How can a binder grip a surface made mostly of loops, where charged side chains, nonpolar side chains and exposed backbone lie close together? Covering a nonpolar group is usually favorable, but a polar group stripped of water needs a new partner. This was the problem posed by a site on the archaeal antitoxin VapB45.

The target sequence was: MRTVLSEDYLIVSDPAICGGKPVVRGTRVPVQYILELWERGYSVEDIHEQYPTVPKEIIKKVIEYLAENKVFKITQ

The starting minibinder, 80 residues long, was: MDKEKVRELIEKLENAINNDDAKAVKELFEELEEVVEDEPEMAVDAMMAVYYAGYASGPLRPEDKGYFEDILEDIKELLQ

Predicted starting complex, target first:
């Protein structure tokens, strides 16, 4: 059963997709991969080039969600 | 949101997918996006489907049909 994990409905978990790991809604892209690239200093554009099935605006919103839920600090 | 229009668009989309009509699929999802714009979960589904249809380009592969069918099933569940 799919579960919506974010208030903006962009992050979901579905047991049939990546073993239930959080993914971007409408894709099979785990949000953890987006987070890993962001933490390495990749820009939104660079991340989009790696995962072109995820629109840039959605990448931005996923990163914002992760920051709001204290997964990482966005600013200095 | 006009639920009757949404159900009509879903039926048209199912037919377009079955007929391998990639242009119709994209156009119908664009129309659906407009109809469901005030329903957040459906709006995300429709927006992603429009994006995917533009990205995939070309004839519908089996994985493309599966993608669109999964989106439509989600919207059907949300309509209940």
């Amino acid at each position: 059963m799919r579960t919506v994990l974010s208030e903006d409905y962009l992050i979901v978990s579905d047991p049939a997709i990546c073993g239930g790991k959080p993914v971007v809604r409408g894709t099979r892209v785990p949000v953890q991969y987006i987070l890993e690239l962001w933490e390495r200093g990749y820009s939104v554009e660079d991340i989009h080039e790696q995962y072109p099935t995820v629109p840039k605006e959605i990448i931005k919103k996923v990163i914002e969600y992760l920051a709001e839920n204290k997964v990482f600090k966005i600013t200095q | 949101m006009d639920k009757e229009k949404v159900r009509e668009l879903i039926e048209k989309l199912e037919n377009a997918i079955n007929n391998d009509d990639a242009k119709a699929v994209k156009e119908l999802f664009e129309e659906l996006e407009e109809v469901v714009e005030d329903e957040p979960e459906m709006a995300v589904d429709a927006m992603m489907a429009v994006y995917y249809a533009g990205y995939a380009s070309g004839p519908l592969r089996p994985e493309d049909k599966g993608y669109f069918e999964d989106i439509l099933e989600d919207i059907k569940e949300l309509l209940q």

All structures and outcomes came from computed predictions, and none was measured. Each design was made from, and compared with, the best one so far, called the parent.

The first design combined Y51R in binder helix 3 with I71V in helix 4. Neither original residue had assignable contacts, because the starting binder could not be placed reliably on the target. In prediction, this mutant looked like a step backward. Its placement was also uncertain, so contacts offered no explanation.

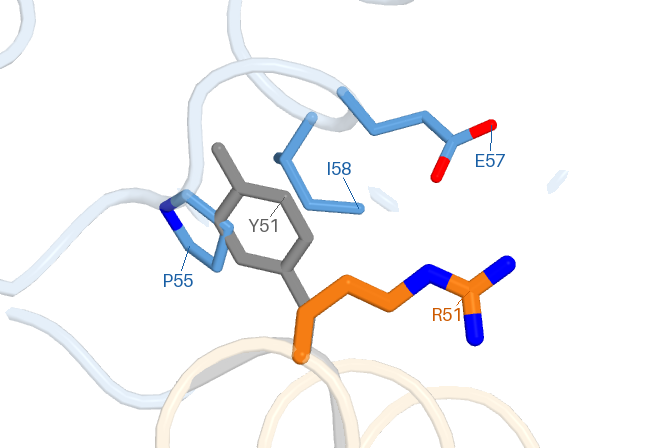
Y51R is shown near target Pro55, Glu57 and Ile58, with the old binder laid onto the new pose, the old side chain gray, the new orange and target residues blue. These views use one predicted model apiece and draw its polar contacts as dashes; only those that persist from model to model count as bonds in the text.

Again from the starting sequence, V44L lengthened a side chain in helix 3 and D74F replaced an acid in helix 4. Predicted binding improved greatly, and this design became the parent. A well-defined complex emerged, with Leu44 against target Tyr9, Leu10 and Arg25, and Phe74 against target Arg2. Both probably supplied useful nonpolar surface, which even arginine can lie against, although their contributions could not be separated.

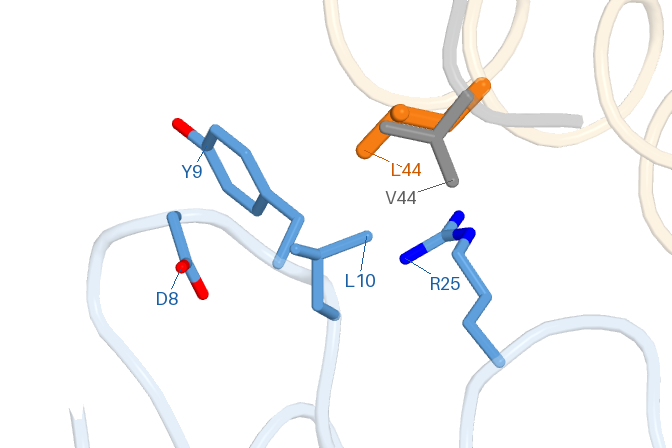
V44L is shown with target Asp8, Tyr9, Leu10 and Arg25.

Y51E replaced a tyrosine that hydrogen-bonded to the backbone of target Pro52 and lay along Thr53, Val54 and Pro55. The computed verdict was a severely impaired binder. No reliable docking remained, plausibly because glutamate offered that loop a charge in place of a broad ring.

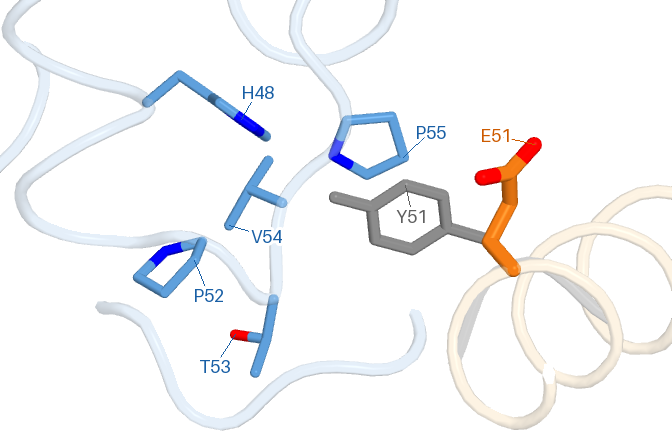
Y51E is overlaid on the parent's pose beside target His48 and Pro52 through Pro55.

One turn along helix 3, Y55S removed a ring that rested on target Pro52 and Thr53. The modelled mutant looked like a large step backward. Its position on the target became uncertain, and serine was probably too short to cover the loop.

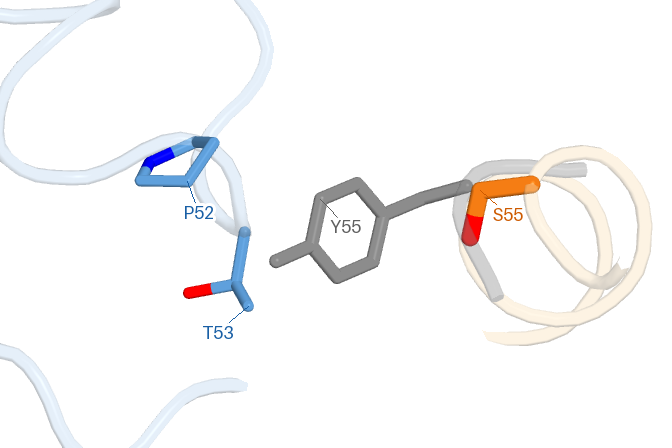
Y55S is overlaid on the parent's pose beside target Pro52 and Thr53.

I71M changed an isoleucine that only grazed target Gly26. Binding was predicted to improve, and the swap was carried forward. Met71 made fuller contact with Gly26. Glycine leaves its backbone accessible, and a longer, unbranched side chain probably reached it more easily.

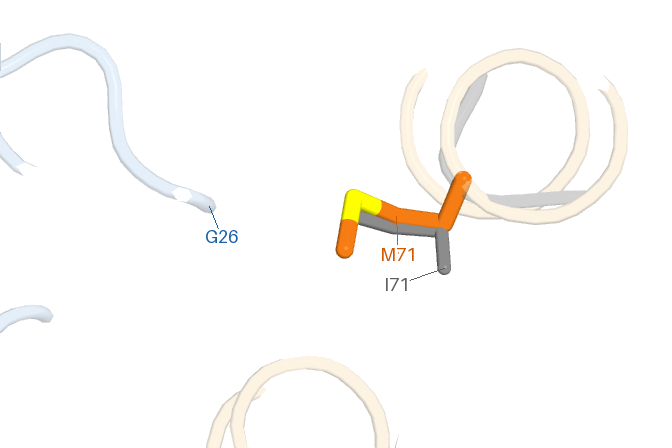
I71M is shown with target Gly26.

L44V and F74D restored two starting residues, replacing the leucine on target Tyr9, Leu10 and Arg25 and the phenylalanine on target Arg2. The prediction was a much poorer binder. Val44 no longer reached Tyr9. Asp74 formed a salt bridge with Arg2, but binder Asp45 lost its own, and binder Met48 and Tyr67 lost their packing against target Gly26. The new ion pair apparently could not repay these losses.

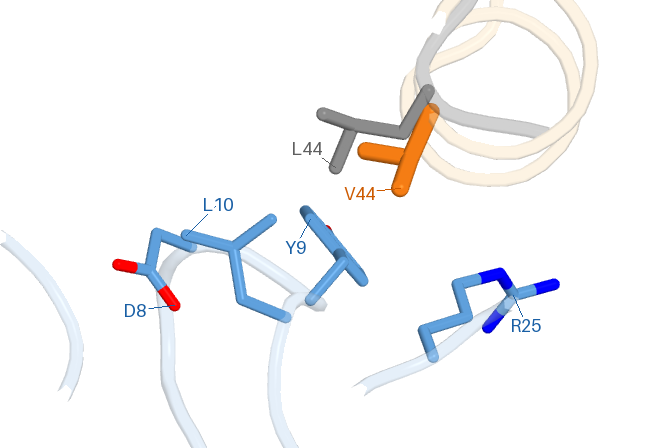
L44V is shown with target Asp8, Tyr9, Leu10 and Arg25.

M71R put arginine where methionine met target Gly26. This mutant looked far worse in prediction and could not be placed with confidence. Length alone evidently did not suffice, perhaps because a charged group was costly to bury there.

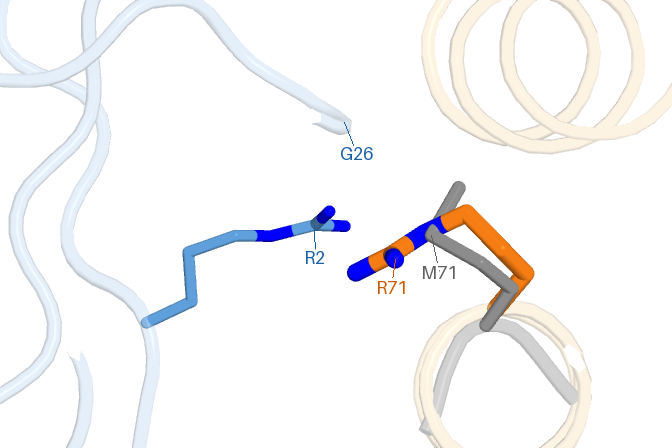
M71R is overlaid on the parent's pose beside target Arg2 and Gly26.

E41K and Y51N came together. Binder Glu41 had touched target Tyr9 and formed a salt bridge with Arg25, while binder Tyr51 had held the loop from Pro52 to Pro55. Expected binding fell sharply, leaving no dependable complex. Lysine may have repelled Arg25 and asparagine may have covered too little of the loop, but neither swap was tested alone.

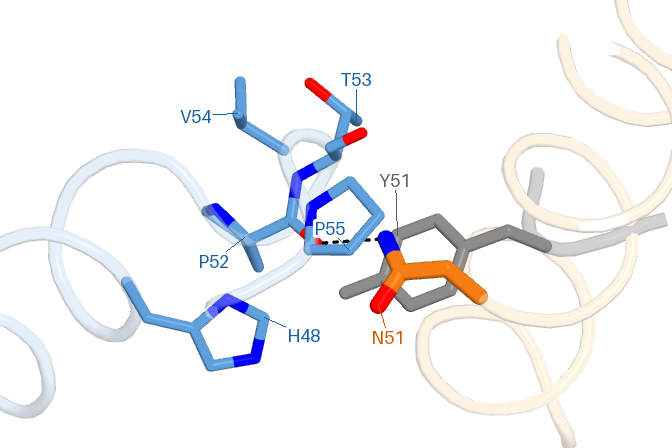
Y51N is shown with target His48 and Pro52 through Pro55.

P40E altered a helix 3 proline that sat against target Tyr9. The computed verdict was a greatly weakened binder, without a trustworthy pose. Proline often stacks well on aromatic rings, and a flexible, charged glutamate probably made a poor substitute.

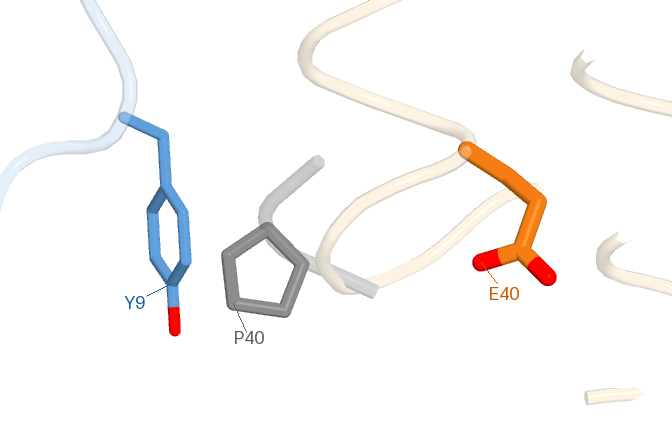
P40E is overlaid on the parent's pose beside target Tyr9.

M48I exchanged a helix 3 methionine that spanned target Gly26 and Pro55. As modelled, the mutant was a major step backward, and its docking became uncertain. Both side chains are nonpolar, so shape was the likely cause: the shorter, branched isoleucine may have failed to bridge the two loops.

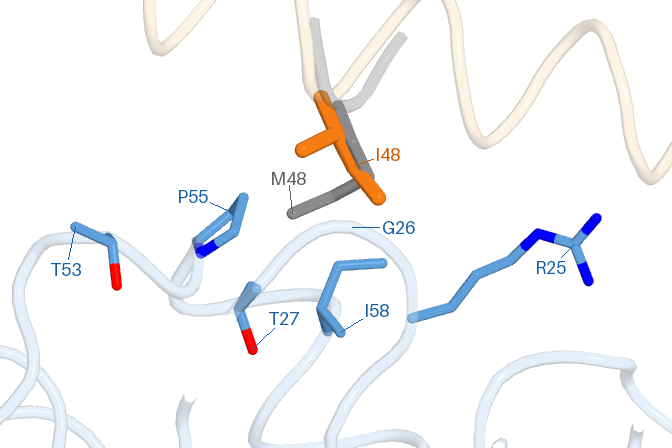
M48I is overlaid on the parent's pose near target residues including Gly26, Thr53 and Pro55.

Y67N replaced a helix 4 tyrosine that both covered target Gly26 and hydrogen-bonded to its backbone. Predicted binding dropped steeply, and no convincing pose survived. Asparagine can donate a hydrogen bond, but it presumably lacked the reach and surface of tyrosine.

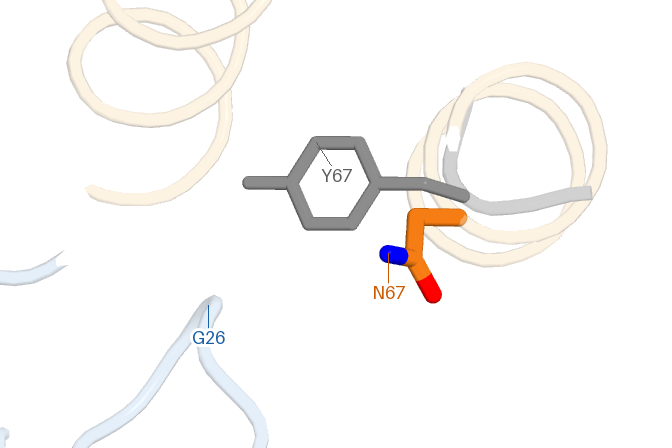
Y67N is overlaid on the parent's pose beside target Gly26.

Y55H and F74M changed the ring on target Pro52 and Thr53 and the ring on target Arg2, respectively. The prediction was an impaired binder. His55 only brushed Pro52, Met74 still met Arg2, and binder Tyr67 lost its packing against target Gly26. Reduced loop coverage was a plausible cause, although either swap could have contributed.

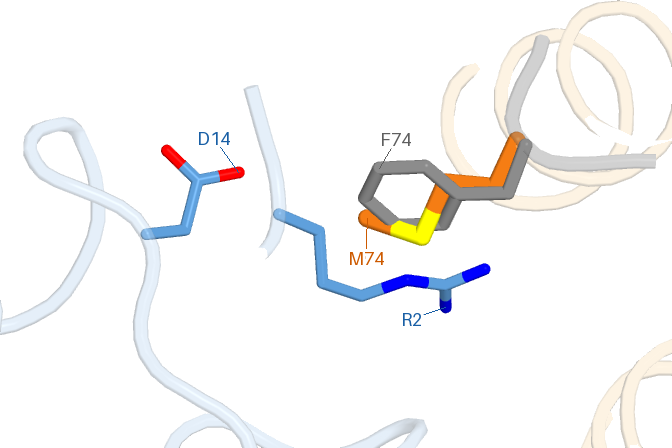
F74M is shown with target Arg2 and Asp14.

M47F replaced a helix 3 methionine that touched target Ile58. The modelled mutant looked like an improvement and became the parent. Phe47 kept the Ile58 contact and also reached target Pro55, suggesting that a broad ring covered this nonpolar patch more fully.

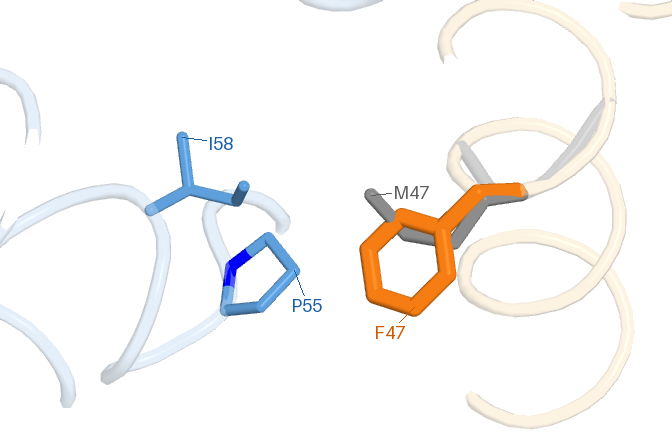
M47F is shown with target Pro55 and Ile58.

P40I put isoleucine in place of the proline beside target Tyr9. Computed binding was greatly reduced, and the complex became ill defined. Since charged and nonpolar replacements had both fared badly, proline's ring shape or its restraint on the backbone probably mattered.

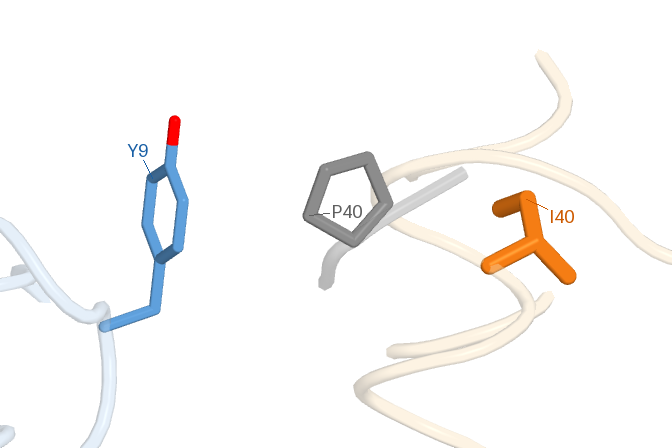
P40I is overlaid on the parent's pose beside target Tyr9.

Y67Q substituted glutamine for the tyrosine bonded to the backbone of target Gly26. The predicted verdict was a much weaker binder, with no secure placement. The longer amide failed as asparagine had, suggesting a need for a rigid ring that both packed and positioned the hydrogen-bond donor.

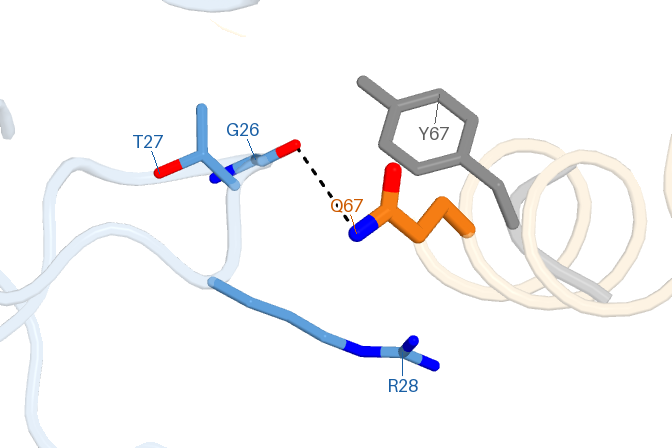
Y67Q is shown with target Gly26, Thr27 and Arg28.

F74W enlarged the ring lying against target Arg2. In prediction, this mutant looked like a step backward. Trp74 retained Arg2 and added target Ile17, but binder Met48 and Tyr67 no longer packed against target Gly26. The extra bulk may have shifted the binder, gaining a local contact at the expense of others.

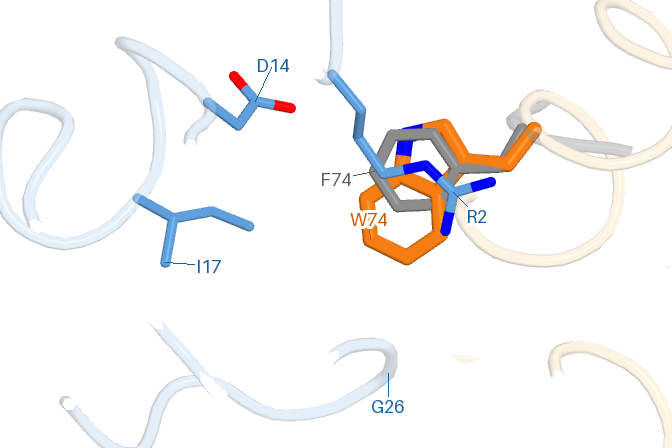
F74W is shown with target Arg2, Asp14, Ile17 and Gly26.

Y51F removed the hydroxyl bonded to target Pro52, while L78K replaced a helix 4 leucine that lightly touched target Arg2 and Arg25. Binding was predicted to fall sharply. Phe51 still lay along target Thr53, Val54 and Pro55 without the hydrogen bond, Lys78 made no consistent contact, and binder Tyr67 lost its packing against target Gly26. The missing bond, a positive charge near two arginines, or both could have been responsible.

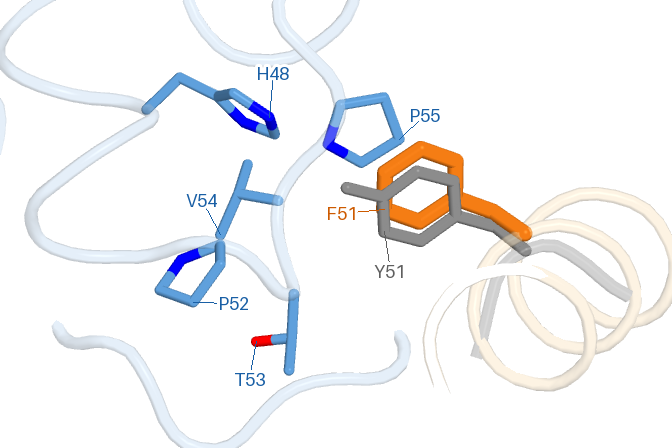
Y51F is shown with target His48 and Pro52 through Pro55.

The best design overall carried V44L, M47F, I71M and D74F. It had a confidently modelled interface and was predicted to bind far better than the starting binder.

Its sequence was: MDKEKVRELIEKLENAINNDDAKAVKELFEELEEVVEDEPEMALDAFMAVYYAGYASGPLRPEDKGYFEDMLEFIKELLQ

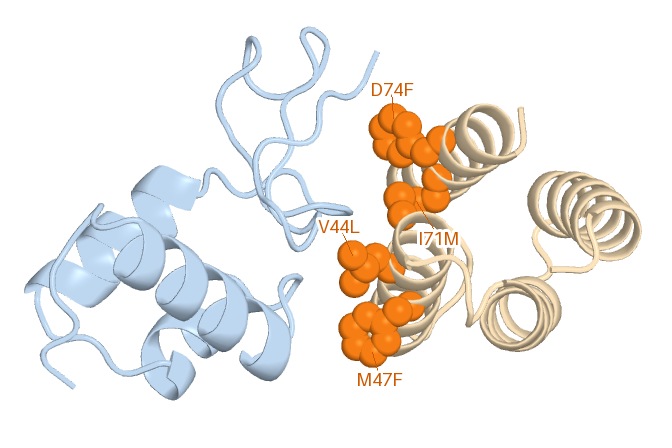
The final complex is shown with the target pale blue, the binder pale orange and the side chains that differ from the start as orange spheres.

The predictions favored a largely nonpolar face on binder helices 3 and 4, with precisely placed polar groups. On helix 3, they favored proline at 40 and leucine at 44 against target Tyr9, phenylalanine at 47 over Pro55 and Ile58, and unbranched methionine at 48 between Gly26 and Pro55. Tyrosines at 51 and 55 covered the target's Pro52 loop, the former also bonding to its backbone. On helix 4, tyrosine at 67 and methionine at 71 suited target Gly26, and phenylalanine at 74 suited Arg2. Binder Glu41 and Asp45 supplied salt bridges to the target's arginines, although their individual value, like that of Leu44, was never isolated.

The predictions argued against shrinking the interface tyrosines, replacing Pro40, branching at 48, placing charge at 51 or 71, or enlarging 74 to tryptophan. Lysine near the target's arginines was also suspect, though tested only in paired swaps. An added contact was favored when the rest of the interface stayed in place.